The starting design was an antibody Fv modelled against a Sushi domain of human complement decay-accelerating factor, where it sat mostly on the target's loops. All structures and binding effects described here were computed, and none was measured in a laboratory.

Starting design: VH: QITLKESGPTLVKPTQTLTLTCTFSGFSLDIIRVYGSWIRQPPGKALEWLASIRRSGEEYNNPSLKSRLTVTKDTSKNQVVLTMTNMDPVDTATYYCARQTFMKRQQLTIDIWGQGTLVTVSS VL: DIQMTQSPSSLSTSVGDRVTITCRASQDIFFDVAWYQQKPGKAPKLLIYAADNLQSGVASRFSGSGSGTDFTFTISSLQPEDVATYFCQQTFSDTPTFGQGTKLEIK

Target: RSCEVPTRLNSASLKQPYITQNYFPVGTVVEYECRPGYRREPSLSPKLTCLQNLKWSTAVEFCKK

Backbone model:
């Protein structure tokens, strides 16, 4: 049982090694990094978790210009 | 060696429904990072994306055509099927199936194309 | 719907020349552009993805650059086998649209 590929964000990219990963079991935590020209908003999480319903936790645009 | 092959009719009449099958060889459609896709190209004209389908079976369709398009897959046969209703002479084109793969920076890009099949819509 | 405006629509130049083709997106698409080569009578082939990443097995004379709305595809030294039509595609949205193509010929 696996989530689909992690949610795409506009201002952030999924970190290696998660970009090439083909399987995301329940409980998997993935992390993003800001795209060039954007800075992290420290109060917002750069991580998503694969939940029991096989959906990723709510994604937030944690990178701002 | 990965190959994609389109099969189906090459001539349809206006108002008929077109059904095209794409068979993947050398690679499984049961991979999360891979979508099956359909693109068409009228003779001498630009490429037009039609639809894509995820491993899960969720489809994404060109909004200008979405009432006419259905994409399904059969993972056991390693096939993706395009159905397009109410064909018209303006739909005459080469129809390509393709593999979209997540690349660096989560780019979902077509990395392998089928050879294409010309479908002519004529009375 | 995101429009990709490709320029020029056709181009004729000499072997060894530098070739430049541009695409402009109707909105900010960050780095999310791919470039394809289509030789006469053949299916397209991926050359560049994510604006500037060369696909495996593609010659190093091909390159891409740009971000935001303006993107450039370059052939550093044109070869006879590069006669083709070149397409850009935005890969930003769930409805990835193509540019209209640039037909490249040799004088």
């Amino acid at each position: 049982r696996s989530c689909e590929v992690p949610t795409r964000l506009n201002s952030a990219s999924l970190k290696q090694p998660y970009i090439t990963q083909n399987y995301f079991p329940v409980g998997t935590v993935v992390e993003y990094e800001c795209r060039p020209g954007y800075r992290r908003e420290p109060s917002l999480s750069p991580k998503l978790t694969c939940l029991q319903n096989l959906k990723w936790s709510t994604a937030v645009e944690f990178c701002k210009k | 060696q990965i190959t994609l092959k389109e099969s189906g009719p090459t001539l349809v009449k206006p108002t008929q429904t077109l059904t095209l099958t794409c068979t993947f060889s050398g690679f499984s459609l049961d991979i999360i990072r891979v979508y099956g896709s359909w693109i068409r190209q009228p003779p001498g004209k630009a490429l037009e994306w039609l639809a894509s389908i995820r491993r899960s079976g969720e489809e994404y369709n060109n909004p200008s055509l979405k009432s006419r398009l259905t994409v399904t897959k059969d993972t056991s046969k390693n096939q993706v099927v395009l159905t397009m209703t109410n064909m018209d002479p303006v739909d005459t084109a080469t129809y390509y199936c393709a593999r979209q793969t997540f690349m660096k920076r989560q780019q979902l890009t077509i990395d392998i194309w089928g050879q294409g099949t010309l479908v002519t819509v004529s009375s | 719907d995101i429009q990709m405006t490709q320029s020029p629509s056709s181009l004729s130049t000499s072997v060894g020349d530098r070739v430049t083709i541009t695409c402009r997106a109707s909105q900010d698409i960050f780095f999310d552009v791919a470039w394809y080569q289509q030789k006469p009578g053949k299916a397209p082939k991926l050359l560049i993805y994510a604006a500037d990443n060369l696909q495996s097995g593609v010659a190093s004379r091909f390159s891409g650059s740009g971000s935001g709305t303006d993107f450039t595809f370059t052939i550093s030294s044109l070869q006879p086998e590069d006669v083709a039509t070149y397409f850009c595609q935005q890969t930003f949205s769930d409805t990835p649209t193509f540019g209209q193509g640039t037909k490249l010929e040799i004088k």

Numbering is sequential along each chain. Antibody residues are marked heavy or light, and all others belong to the target. In CDR-H1, heavy Ile32 and heavy Arg33 met the target around Asn22. In CDR-H3, heavy Phe102 rested on Val5 and heavy Gln106 reached Pro6 and Leu14. The light chain covered Asn10, Pro36 and Tyr38, with light Asp32 forming salt bridges to Arg8 and Arg35. Each mutant was made from, and compared with, the best design so far, called the parent sequence.

The first mutant changed light Phe92 to Leu and light Ser93 to Thr, both in CDR-L3. The phenylalanine had touched Asn10 and hydrogen-bonded to Arg8 through its backbone, while the serine had no lasting contact. The mutant was predicted to bind about as well as the parent sequence and was set aside. The leucine lost Asn10 but kept the backbone bond, which presumably needed no aromatic ring. Other contacts formed around Arg8, while heavy Arg33 lost its bond to Asn22.

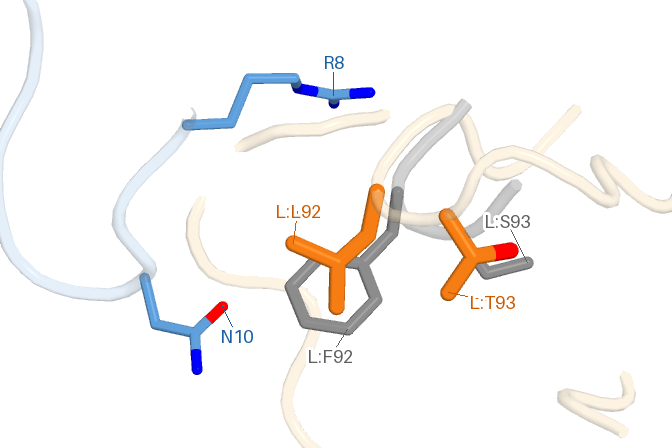
Light Phe92 to Leu and light Ser93 to Thr, with old side chains in gray, new ones in orange, and target Arg8 and Asn10 in blue. Here and below, any dashes link polar atoms that lie close in one sampled model; a bond that most other predictions lack is treated as absent in the text.

Heavy Met103 to Arg, at a CDR-H3 position that had grazed Ile19, was paired with light Ser93 to Thr. The mutations made the modelled interaction neither stronger nor weaker and were not kept. The arginine found no steady partner and the threonine only brushed Arg8, so probably neither had much to add.

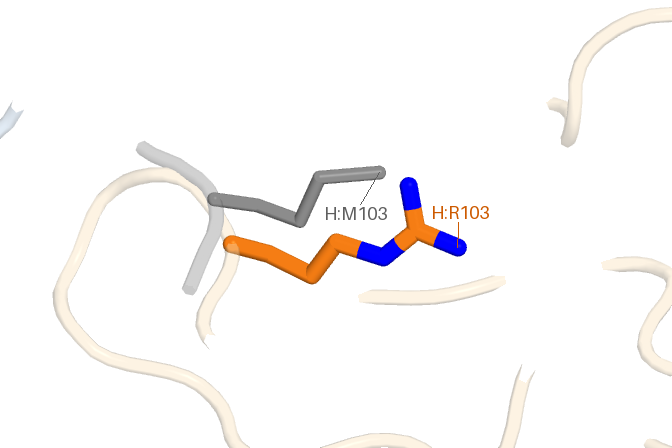
Heavy Met103 to Arg, with no target residue near enough to draw.

Heavy Ser56 to His came with light Phe92 to Glu. The serine, in CDR-H2, had only just reached Glu4, and the phenylalanine had contacted Arg8 and Asn10. Weaker binding was computed, and the parent sequence stayed. The mutant could not be placed reliably on the target, so its contacts offered no explanation.

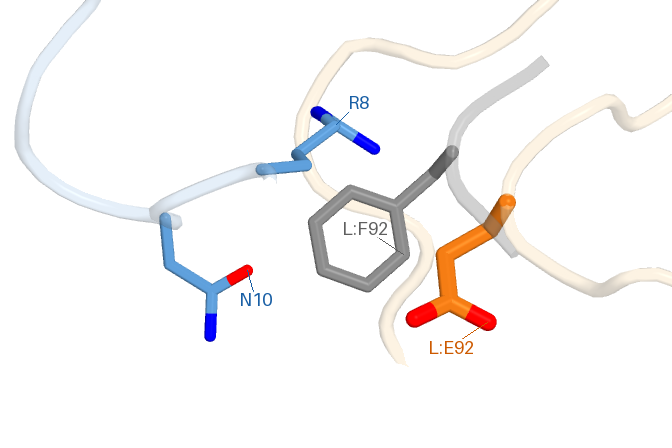
Light Phe92 to Glu beside target Arg8 and Asn10.

Heavy Ser56 to His was also combined with heavy Arg33 to Ser. The arginine had lain against Thr20 and Asn22, hydrogen-bonding to the latter. The predicted effect was a slight reduction in binding, and the pair was dropped. The pose was uncertain. Both mutants carrying this histidine had lost ground, which suggested a poor fit near Glu4, although it was never tested alone.

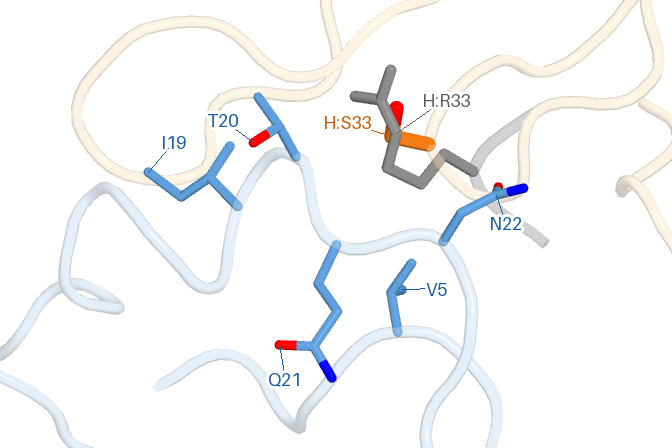
Heavy Arg33 to Ser near target Thr20, Gln21 and Asn22.

Another mutant combined heavy Arg33 to Asn, heavy Arg105 to Tyr, heavy Gln106 to Ile and light Asp32 to Trp. In that order, the old residues had bonded to Asn22, skimmed Ile19 and Arg35, bonded to the Pro6 backbone, and paired with Arg8 and Arg35. Predicted binding was flat, and the parent sequence stood. No dependable structure showed why replacing so many polar residues cost so little.

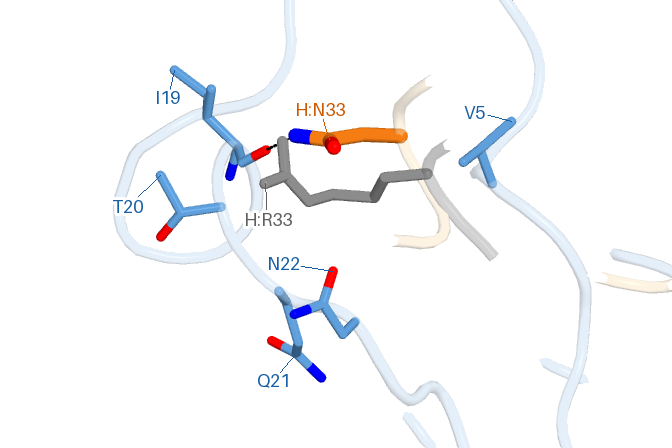
Heavy Arg33 to Asn near target Ile19, Thr20 and Asn22.

In CDR-L1, light Phe30 to Gln replaced a ring lying against Asn10 and Tyr38, and light Asp32 to Glu lengthened the acid facing Arg8 and Arg35. This mutant was expected to bind worse and was discarded. Its placement was unresolved. Lost packing or altered salt-bridge geometry was conceivable, but the preceding mutant had given up the aspartate without net cost.

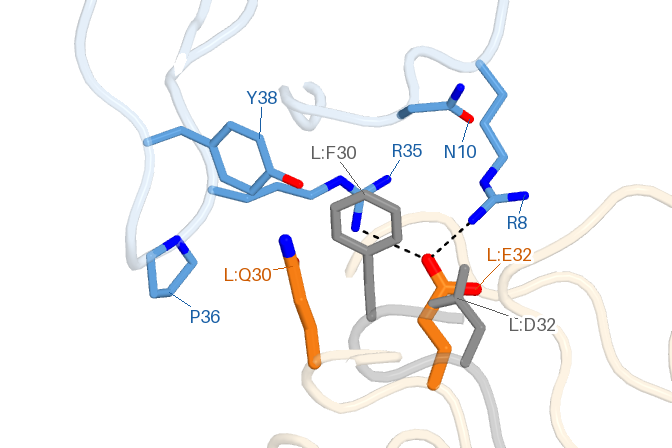
Light Phe30 to Gln and light Asp32 to Glu among target Arg8, Asn10, Arg35 and Tyr38.

Light Phe30 to His and light Phe31 to Leu changed the same ring and its neighbour, which had rested on Pro36. By prediction, the mutant probably bound much like the parent sequence, which was retained. Its contacts could not be assigned, but the result suggested that neither phenylalanine was indispensable.

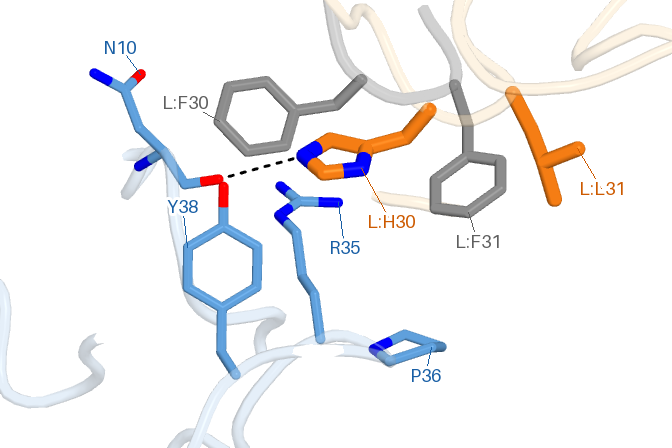
Light Phe30 to His and light Phe31 to Leu near target Asn10, Pro36 and Tyr38.

Heavy Arg33 to His, heavy Gln106 to Ile, light Phe30 to Asn and light Phe92 to Gln were made together. The old heavy residues had touched Thr20, Asn22, Pro6 and Leu14, and the light ones Arg8, Asn10 and Tyr38. The set left the computed interaction about as strong as before and was not adopted. Without a trustworthy pose, tolerance could not be told apart from gains and losses that cancelled.

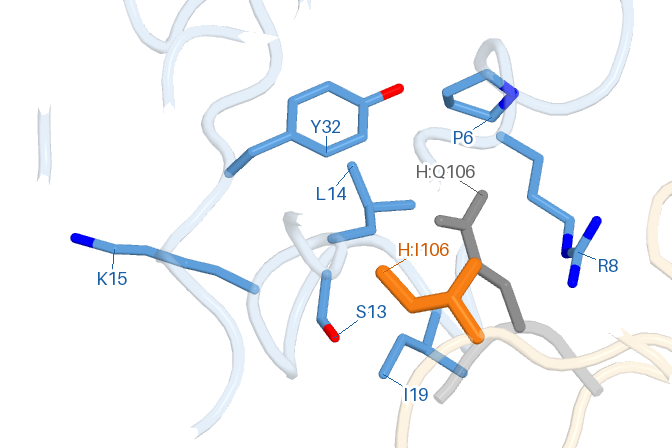
Heavy Gln106 to Ile near target Pro6, Ser13, Leu14 and Ile19.

Heavy Ile32 to Leu and heavy Gln106 to Asn were joined with light Phe92 to Leu and light Ser93 to Thr, the earlier pair near Arg8 and Asn10. The isoleucine had touched Val5 and Asn22, and the glutamine Leu14 and the Pro6 backbone. Far tighter binding was computed, and this mutant became the parent sequence.

Heavy Leu32 kept the old contacts and added Glu4 and Phe24, perhaps because branching farther from the backbone suited this partly hydrophobic patch. Heavy Asn106 lay against Ile19, light Leu92 held Arg8 and Asn10, and light Thr93 grazed both. Heavy Arg33 gained bonds to the backbones of Tyr18 and Gln21, while light Asp32 lost its bridge to Arg8. The light pair had been neutral alone, which pointed toward the heavy mutations without separating them.

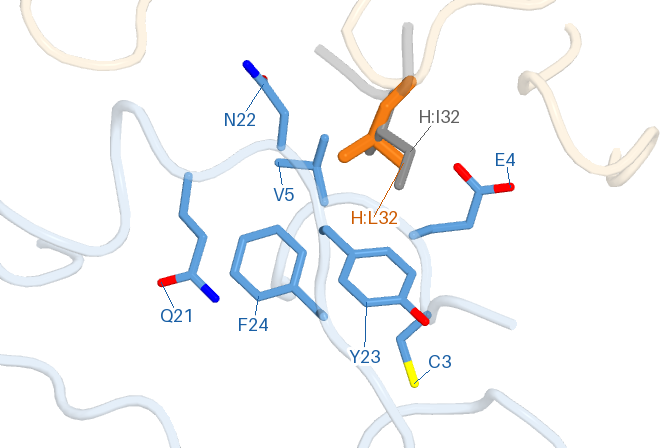
Heavy Ile32 to Leu among target Glu4, Val5, Asn22 and Phe24.

Next came heavy Arg55 to Tyr, heavy Ser56 to Asn and light Thr93 to Tyr. The serine by now sat against Glu4, hydrogen-bonding through both backbone and side chain. The arginine had faint contact with Ser2 and Glu4, and the threonine with Arg8 and Asn10. Predicted binding fell steeply, and the mutant was rejected. No reliable pose emerged. As with histidine earlier, a larger residue at heavy 56 may have crowded Glu4, though either tyrosine could also have been responsible.

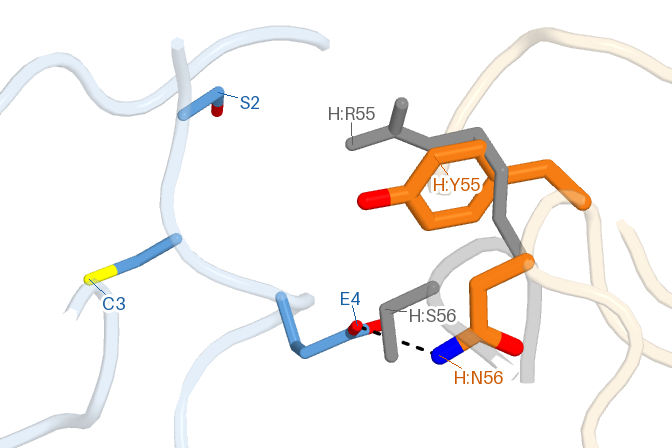
Heavy Ser56 to Asn and heavy Arg55 to Tyr beside target Ser2, Cys3 and Glu4.

Heavy Lys104 to Asn and heavy Arg105 to Leu replaced CDR-H3 residues that had no stable contact in the parent sequence. The mutant was predicted to bind better, and both mutations were carried forward. Heavy Asn104 touched Ile19. Heavy Leu105 settled among Val5, Leu14, Ile19 and Phe24, and formed a backbone-to-backbone hydrogen bond with Ile19. Heavy Asn106 shifted from Ile19 to Ser13 and the Leu14 backbone. Covering this hydrophobic patch, for which a charged side chain is poorly suited, was a likely source of the pair's gain.

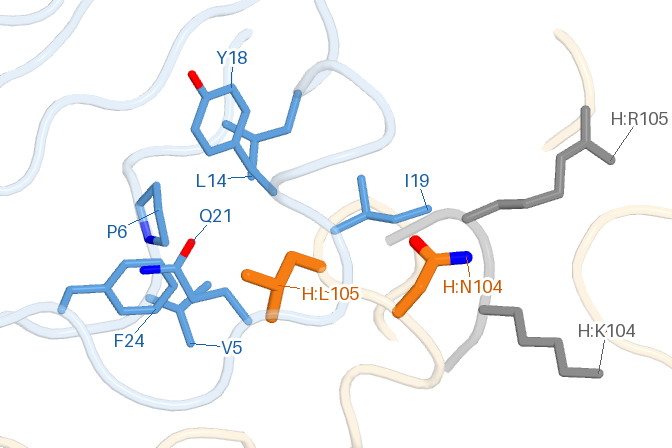
Heavy Arg105 to Leu and heavy Lys104 to Asn near target Val5, Leu14, Ile19 and Phe24, with the old binder laid onto the new pose.

Heavy Val34 to Ile, heavy Met103 to Lys and light Thr95 to Glu also altered positions without a steady hold on the target. The modelled effect on binding was an improvement, and all three entered the parent sequence. None of the new residues made lasting contact, although the backbone of heavy Asn106 gained a hydrogen bond to Arg8. The benefit may have been indirect, through loop shape or charge.

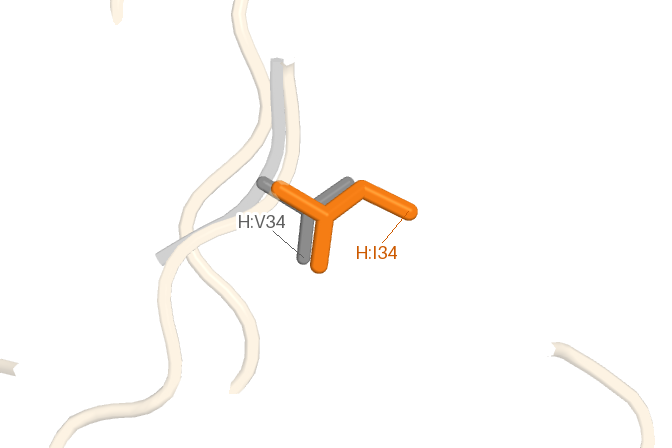
Heavy Val34 to Ile, with no target residue within drawing range.

Heavy Tyr35 to Leu, heavy Arg54 to Trp, heavy Asn104 to Tyr and heavy Leu108 to Gln followed. The asparagine had rested on Ile19, while the tyrosine, arginine and leucine had brushed Val5, Glu4 and Arg8, respectively. Computed binding went sharply down, and the parent sequence was unchanged. Bulky rings might have clashed near Glu4 or Ile19, but the pose was too uncertain to tell, and no mutation could be singled out.

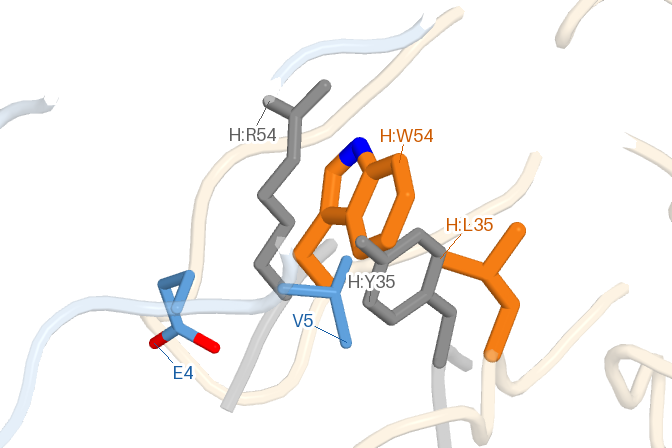
Heavy Arg54 to Trp and heavy Tyr35 to Leu beside target Glu4 and Val5.

Heavy Gln100 to Glu and heavy Thr101 to Phe changed the start of CDR-H3, where neither old residue had consistently touched the target. The mutant was predicted to bind slightly better and was kept. The new residues likewise made no steady contact. Heavy Arg55 gained a salt bridge to Glu4 and heavy Leu108 closed against Arg8, while heavy Asn106 lost its bond to Arg8. A small adjustment of the loops may have explained the difference.

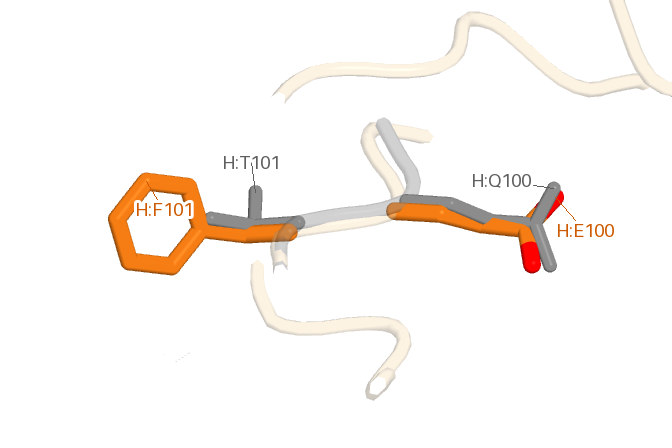
Heavy Gln100 to Glu and heavy Thr101 to Phe, with no target residue close enough to show.

That mutant was the best overall, with a confidently modelled interface and far better predicted binding than the starting design.

Final design: VH: QITLKESGPTLVKPTQTLTLTCTFSGFSLDILRIYGSWIRQPPGKALEWLASIRRSGEEYNNPSLKSRLTVTKDTSKNQVVLTMTNMDPVDTATYYCAREFFKNLNQLTIDIWGQGTLVTVSS VL: DIQMTQSPSSLSTSVGDRVTITCRASQDIFFDVAWYQQKPGKAPKLLIYAADNLQSGVASRFSGSGSGTDFTFTISSLQPEDVATYFCQQTLTDEPTFGQGTKLEIK

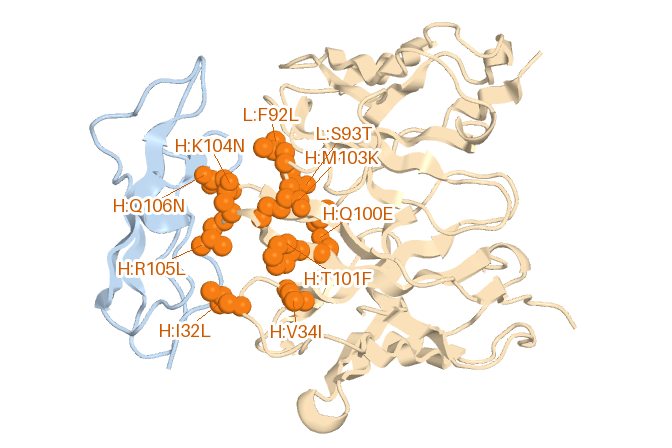
The whole final complex, with the target in pale blue, the binder in pale orange and side chains that differ from the start as orange spheres.

The predictions favored aliphatic side chains on the target's hydrophobic surface, with heavy Leu32 at Val5 and Phe24, and heavy Leu105 spanning those residues, Leu14 and Ile19. Heavy Phe102 added a ring against Val5 and Arg8. Alongside, they favored short polar residues, with heavy Asn104 at Ile19 and heavy Asn106 bonding to the Leu14 backbone, while the longer heavy Arg33 bonded to Asn22 and the Thr20 backbone.

The target's charges were met by complementary groups. Glu4 had the small hydroxyl side chain of heavy Ser56, with heavy Arg54 and heavy Arg55 beside it. Arg35 paired with light Asp32 and lay against light Phe30, while Arg8 was held by light Asp94 and the backbones of light Thr91 and light Leu92. The predictions argued against combinations that enlarged heavy Ser56, put large aromatics at heavy 54, 55 or 104 or light 93, or joined light Gln30 with light Glu32. Because every mutant carried several mutations, these preferences were firmer for the combinations than for any single residue.